The target is topoisomerase I damage affected protein 2 from the yeast Komagataella, or possibly one domain of it. Its binding site consists mainly of beta strands, with neighbouring loops and part of a helix.

Target sequence: MKIEETKQINIESLPLEKDLLVEKIKSAVEDPELELGPELVKKLISEILGELTSKSSLHKFFVNVVRIQGVEGDNLNICNTSGGHWDQHKDGLLNFKVEVEGGILMVSIVWLRSQ

Starting design, a 64-residue minibinder: SRRRRFKTELEVNGRRVPVDGEVVVEDDGMIWIDLSANEKVDLDTAMDIGEAMTPYSLYLFLQQ

Structure prediction before any mutation:
Amino acid sequence: MKIEETKQINIESLPLEKDLLVEKIKSAVEDPELELGPELVKKLISEILGELTSKSSLHKFFVNVVRIQGVEGDNLNICNTSGGHWDQHKDGLLNFKVEVEGGILMVSIVWLRSQ
Amino acid sequence: SRRRRFKTELEVNGRRVPVDGEVVVEDDGMIWIDLSANEKVDLDTAMDIGEAMTPYSLYLFLQQ
């Protein structure tokens, strides 16, 4: 498994340590009970939202995962899944690309300011 | 809870990509948005398609 941070904007406004998010990604992907698929993605989103909301009730969070699976050159399934709640926000973004057996996850974490 | 399924089309790098969508709004305020496509493309193009869905997903999220 390879995790590469590909973009960040205004990371100092993130209400928790970035490394905690990396650990949540690793934990979800390495879960022996889940294969790469919609259940893994939904669990990952829920866990990231859980961490973010536990650290701040003043932000709104939007978590997005692109899952790419299948056979390159034949048929690739591209699924973009998002989850979120609104409390309060400042603009910000953190992207990860996660290469796993069977596919790629492109994880984007956006925190927004509604003022 | 409220669930809405729909079909749309995105243009990505000059390519018209059919997209199946679903928005779920749960009673606790949780919002789920799923966008799906199947294409005969290389991985770089698949990543471009996936990324192009994100602003549309954010738009849908803000409309709820």

The binder's third strand pairs with the target's backbone from Leu76 to Gly84, while its helix lies across the target's sheet. Each round edits the template, meaning the best design so far. All structures here, and all gains, losses and ties, are computed estimates rather than measurements.

## Round 1: position 37

What comes of changing alanine 37 to aspartate, where the binder's backbone hydrogen-bonds to the target's Asn77 and Ile78?

The edit is predicted to impair binding and is dropped. No reliable model of the complex emerges, so the cause is uncertain, but a larger, polar side chain may suit this strand position poorly.

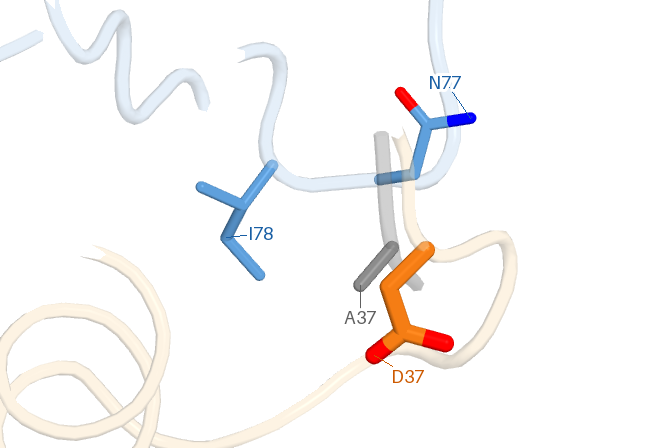
Alanine 37 to aspartate, with the old side chain in gray, the new one in orange and the target's Asn77 and Ile78 in blue. Here and below, any dashes link polar atoms that lie close in one sampled model; the description keeps to bonds found in a majority of the models.

## Round 2: position 61

The binder's Phe61, near the end of its helix, rests against the target's Phe62, Gly84, His85 and Trp86. How does phenylalanine 61 to tyrosine fare?

It ranks about the same, and the template stands. Tyrosine still meets the target's Phe62 and Gly84 and hydrogen-bonds to the His85 backbone, perhaps offsetting lost packing against His85 and Trp86.

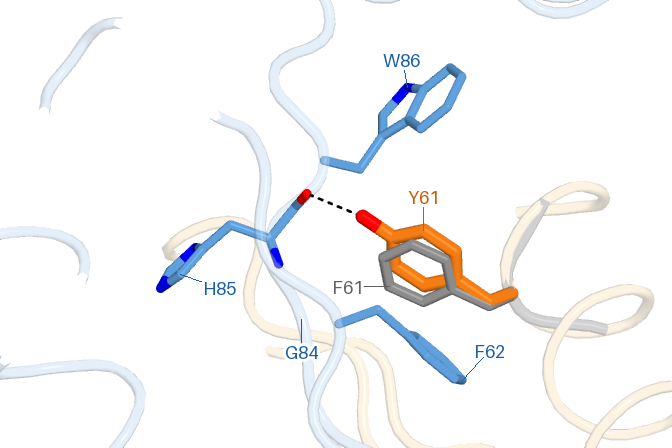
Phenylalanine 61 to tyrosine beside the target's Phe62, Gly84, His85 and Trp86, with the old binder overlaid on the new pose.

## Round 3: position 42

Does changing aspartate 42 to threonine matter, given that this binder loop residue leans on the target's Glu72?

Predicted binding is essentially unchanged, so the template stays. Threonine only grazes the target's Glu72 and Leu76, suggesting that the aspartate's contact contributes little.

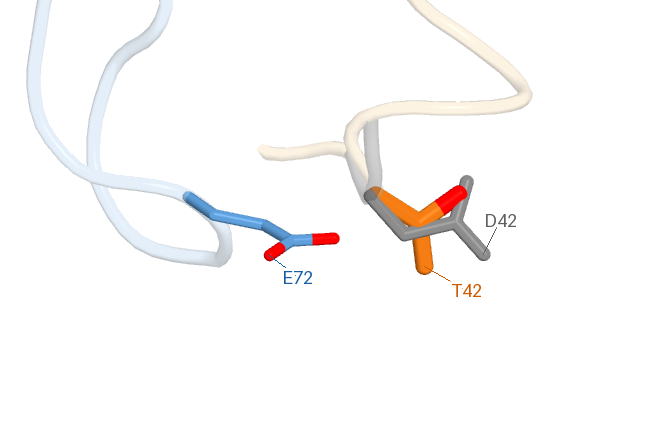
Aspartate 42 to threonine near the target's Glu72.

## Round 4: position 61

What about phenylalanine 61 to glutamine, which removes the ring lying against the target's Phe62, Gly84, His85 and Trp86?

The variant ranks level with the template and is not adopted. Glutamine contacts the target's Phe62 and Trp86 and hydrogen-bonds to Ser82 and Trp86, while the binder's Thr54 also reaches Phe62. Polar contacts can apparently stand in for the ring.

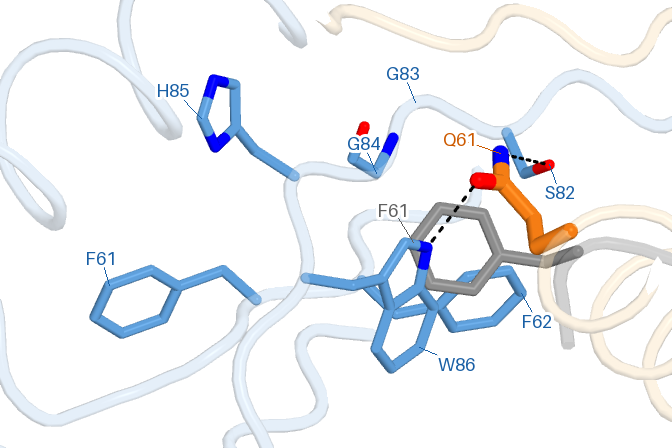
The binder's phenylalanine 61 to glutamine edit among the target's Phe62, Ser82, Gly84, His85 and Trp86.

## Round 5: positions 42, 44, 55 and 61

What follows from combining aspartate 42 to threonine, aspartate 44 to glutamate, proline 55 to glutamate and phenylalanine 61 to asparagine? The binder's Asp42 touches the target's Glu72, its Phe61 covers the patch around Phe62 and Trp86, and the other two lack lasting target contacts.

The combination is predicted to improve binding and becomes the template. Asn61 sits against the target's Phe62 and His85 and hydrogen-bonds to the backbone of Gly84 and Trp86. The binder's Thr42 makes only faint contact, and Glu44 and Glu55 make none that persists. The new bonds may help, as may removing a helix proline, but no edit can be credited alone.

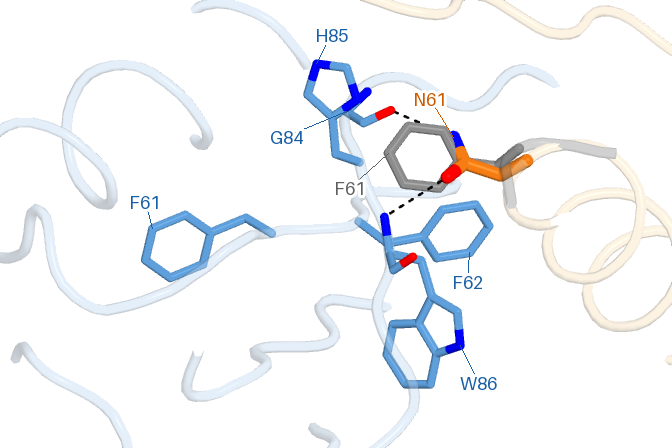
The binder's phenylalanine 61 to asparagine edit with the target's Phe62, Gly84, His85 and Trp86.

## Round 6: position 33

The binder's Ile33 pairs backbone to backbone with the target's Ser82. What does isoleucine 33 to lysine do?

The design ranks worse and is set aside. The backbone bond survives, but the binder's Trp32 loses contact with the target's Ser82, and its Leu62 with Trp86. Isoleucine, hydrophobic and branched close to the backbone, may support the strand better.

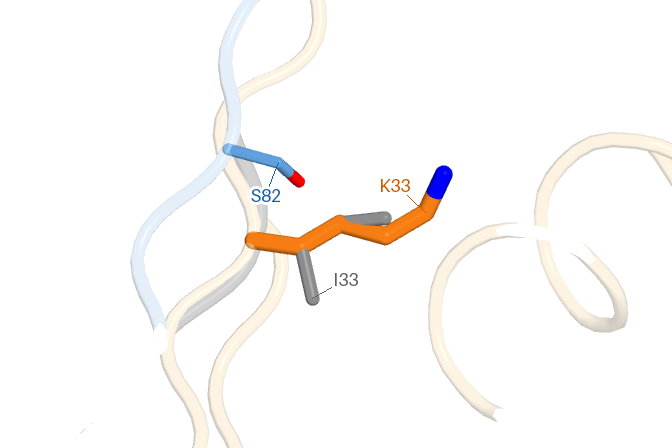
Isoleucine 33 to lysine opposite the target's Ser82.

## Round 7: positions 34, 35, 58 and 62

How do aspartate 34 to proline, leucine 35 to alanine, leucine 58 to proline and leucine 62 to phenylalanine fare together? The first two residues hydrogen-bond to the target's Thr81 and Asn80 respectively. Leu58 touches the target's Phe62 and Trp86, and Leu62 its Trp86 and Gln88.

They are predicted to diminish binding sharply, and none is kept. Ala35 retains its backbone bond, but Pro34 loses the bond to Thr81, and binder positions 58 and 62 disengage. Proline has no backbone amide hydrogen and may disturb both strand and helix, though the effects cannot be separated.

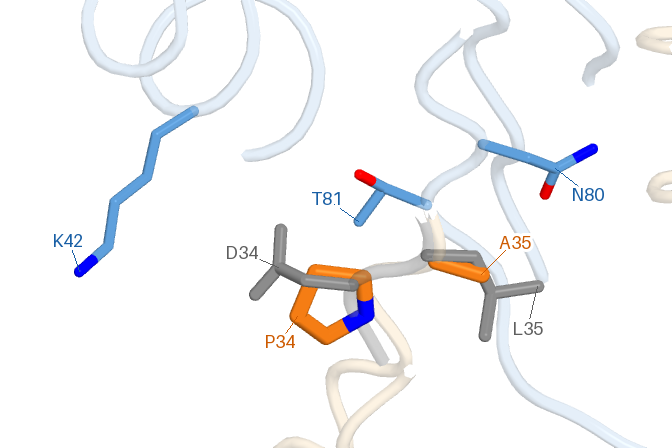
Leucine 35 to alanine and aspartate 34 to proline, with the target's Lys42, Asn80 and Thr81.

## Round 8: position 58

Where the binder's helix meets the target's Phe62 and Trp86, what is the effect of leucine 58 to methionine?

It is predicted to boost binding and is carried forward. Methionine keeps both partners, and the binder's Asn61 now also nestles against Trp86. A flexible, unbranched side chain may fit these aromatic rings more comfortably.

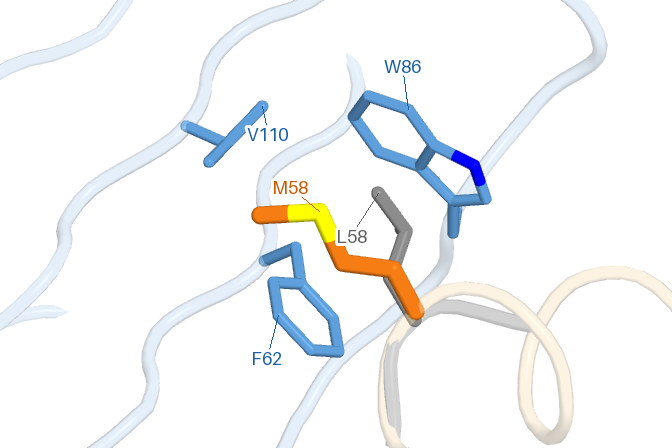
Leucine 58 to methionine with the target's Phe62, Trp86 and Val110.

## Round 9: position 37

How does alanine 37 to asparagine play out, at the binder's backbone link to the target's Asn77 and Ile78?

It ranks worse, so alanine stays. The bond to Ile78 remains, but the one to Asn77 disappears, as does that between the binder's Ser57 and the target's Ser82. Since aspartate also ranks worse, size or a weak preference for strands seems a likelier cause than charge alone.

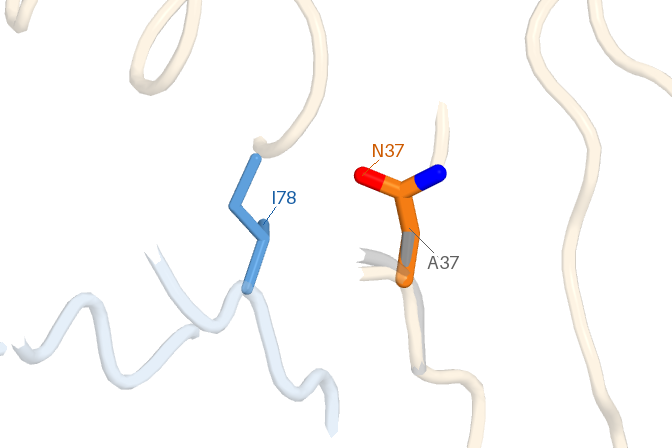
Alanine 37 to asparagine next to the target's Ile78.

## Round 10: position 51

The binder's Glu51 only brushes the target's Met106. What happens on changing glutamate 51 to alanine?

The edit is predicted to impair binding and is discarded. Alanine has no stable target contact, and bonds shift along the helix: the binder's Gly50 and Thr54 engage the target's Asn80, while its Ser57 releases Ser82. These mixed changes offer no clear explanation.

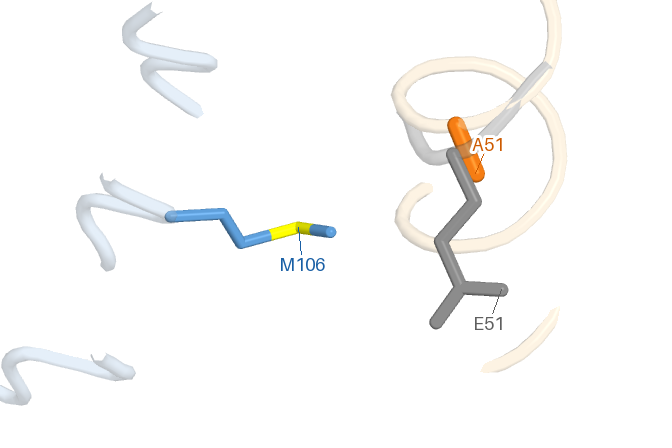
Glutamate 51 to alanine near the target's Met106.

## Round 11: position 33

What does isoleucine 33 to histidine do where the binder's backbone pairs with the target's Ser82?

The variant ranks worse, leaving the template as it is. The pairing holds, but the binder's Asn61 loses its contact with the target's His85 and its bond to Trp86. As with lysine, a more polar replacement may support the strand less well.

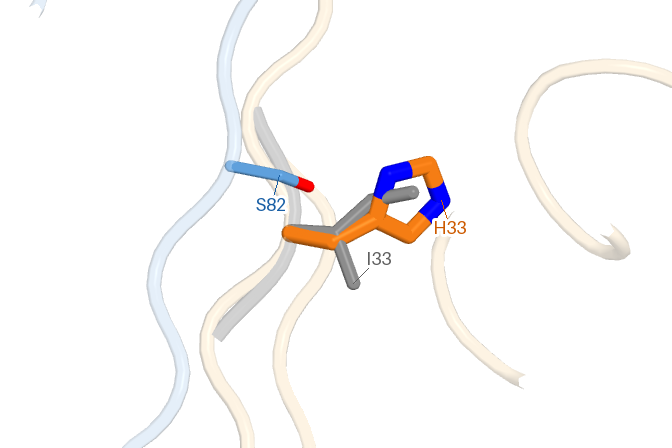
Isoleucine 33 to histidine opposite the target's Ser82.

## Round 12: position 62

The binder's Leu62 lies against the target's Trp86, Asp87 and Gln88. Does leucine 62 to valine make a difference?

The design ranks better and becomes the template. Valine touches the same loop residues, and the binder's distant Asn38 gains a hydrogen bond to the target's Asn75. A compact side chain may sit more easily here, though the local contacts do not show why.

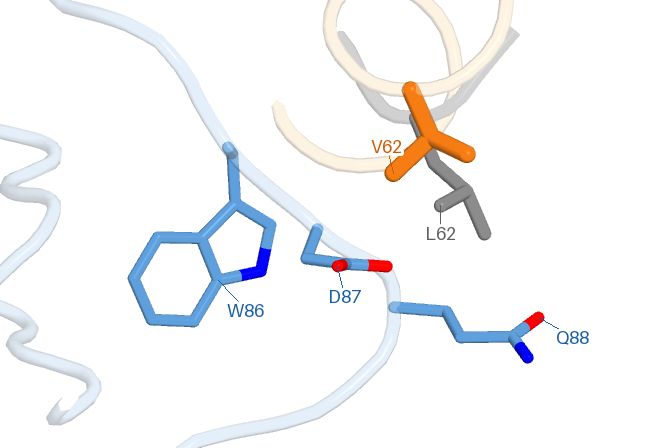
Leucine 62 to valine beside the target's Trp86, Asp87 and Gln88.

## Round 13: position 46

What results from alanine 46 to glutamine, where the binder's helix rests on the target's Ile68 and Ile78?

This edit is predicted to impair binding severely and is not retained. The binder can no longer be placed on the target with confidence. A long polar side chain probably lacks room against these hydrophobic residues.

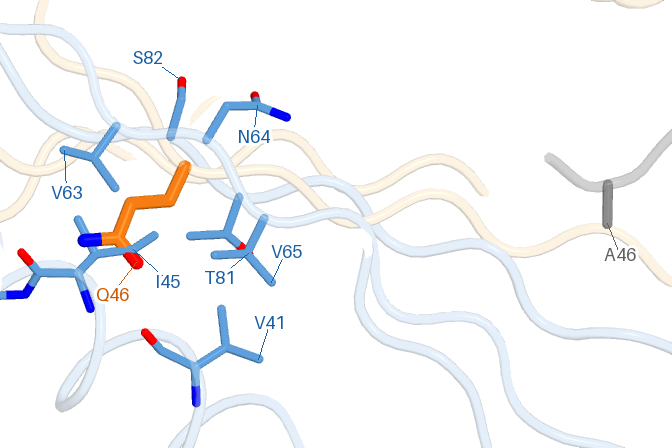
Alanine 46 to glutamine, overlaid on the earlier design's pose, with target residues including Ile45, Asn64, Thr81 and Ser82.

## Round 14: position 32

The binder's Trp32 spans the target's helix at Lys42 and Ile45 and its strand from Thr81 to Gly83. How does tryptophan 32 to histidine compare?

It ranks far worse, and tryptophan stays. Histidine merely skims the target's Ser82 and Gly83, and the binder's Met30 loses touch with the target's Leu49 and Gly83. The smaller, more polar ring seems unable to bridge helix and strand.

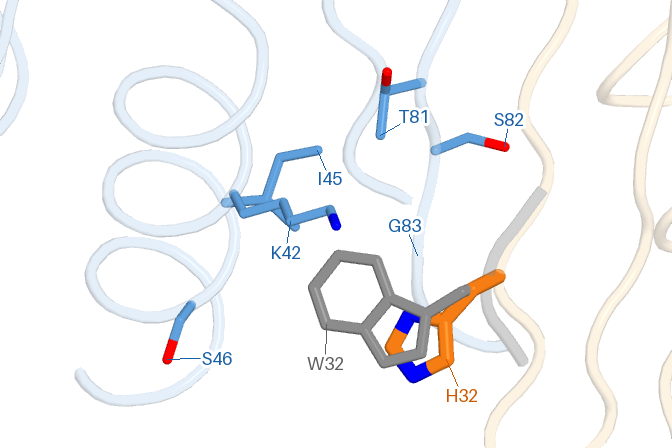
Tryptophan 32 to histidine with the target's Lys42, Ile45, Ser46 and Thr81 to Gly83.

## Round 15: positions 38, 39, 47 and 58

What is the joint effect of asparagine 38 to lysine, glutamate 39 to threonine, methionine 47 to isoleucine and methionine 58 to leucine? In order, the old residues engage the target's Asn75 and Asn77, its Leu76 and Ile78, its Met106, and its Phe62 and Trp86.

The set is predicted to diminish binding greatly and is dropped. Lys38 touches both asparagines without hydrogen-bonding, Thr39 keeps its backbone bond but loses Ile78, and Ile47 and Leu58 retain their partners. Lost strand contacts and the reversal of round 8 may both contribute.

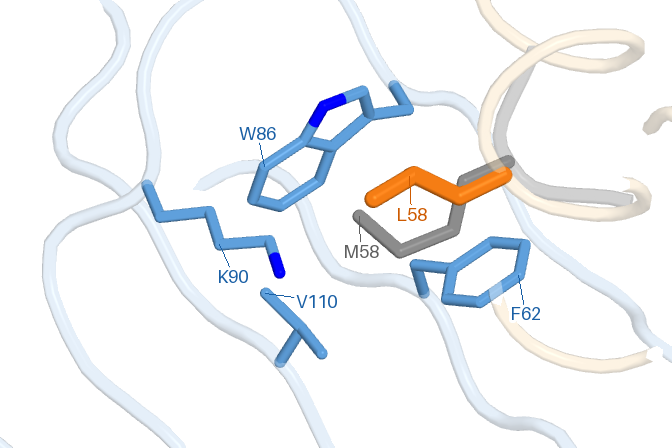
Methionine 58 to leucine with the target's Phe62, Trp86, Lys90 and Val110.

## Round 16: positions 29, 38, 42 and 47

How does the binder respond to glycine 29 to asparagine, asparagine 38 to methionine, threonine 42 to leucine and methionine 47 to glutamate? Gly29 grazes the target's His85, Asn38 bonds to its Asn75 and Asn77, Thr42 brushes its Glu72 and Leu76, and Met47 meets its Met106.

The variant ranks far worse and is not kept. With no dependable model of the complex, the cause is open. Losing the amide at 38 and placing a charge beside the target's Met106 are plausible contributors.

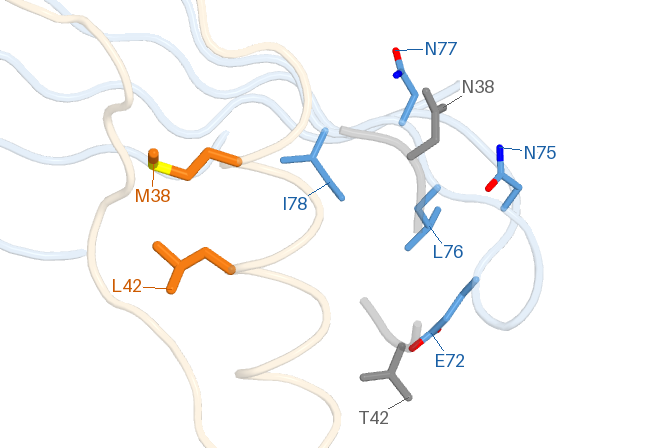
Asparagine 38 to methionine and threonine 42 to leucine, overlaid on the earlier design's pose, with the target's Glu72 and Asn75 to Ile78.

## The resulting design

The best design is the template from round 12: SRRRRFKTELEVNGRRVPVDGEVVVEDDGMIWIDLSANEKVTLETAMDIGEAMTEYSMYLNVQQ

It ranks far better than the start and carries aspartate 42 to threonine, aspartate 44 to glutamate, proline 55 to glutamate, leucine 58 to methionine, phenylalanine 61 to asparagine and leucine 62 to valine.

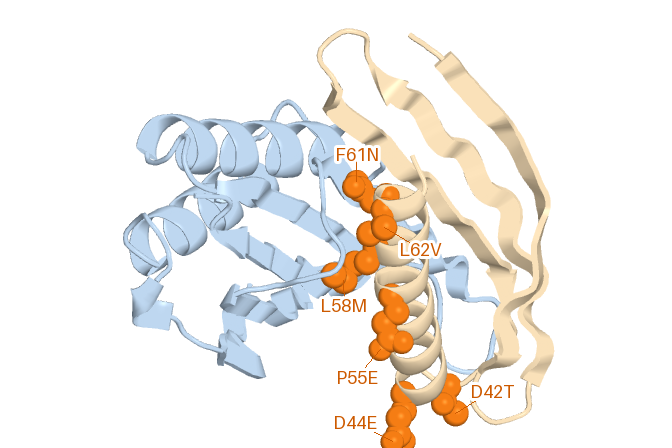
The final complex, with the target in pale blue, the binder in pale orange and side chains that differ from the start as orange spheres.

## What does this target want from a binder?

The predictions favor a binder strand, from position 31 to 39, paired with the target's backbone. Along it they prefer a large aromatic Trp32 reaching the target's helix, a hydrophobic Ile33 and a small Ala37. The binder's Asp34 and Asn38 supply hydrogen bonds, though neither is tested alone.

On the binder's helix, they favor a small Ala46 over the target's isoleucines and, for unclear reasons, glutamate over alanine at 51. Around the target's Phe62 and Trp86, they prefer a flexible Met58 and a compact Val62. Binder position 61 accepts rings or amides, with asparagine favored only as part of a group of edits.

The models argue against larger polar residues at binder positions 37 and 46, lysine or histidine at 33, and a small polar ring at 32. More tentatively, they discourage prolines in the contacting strand and helix.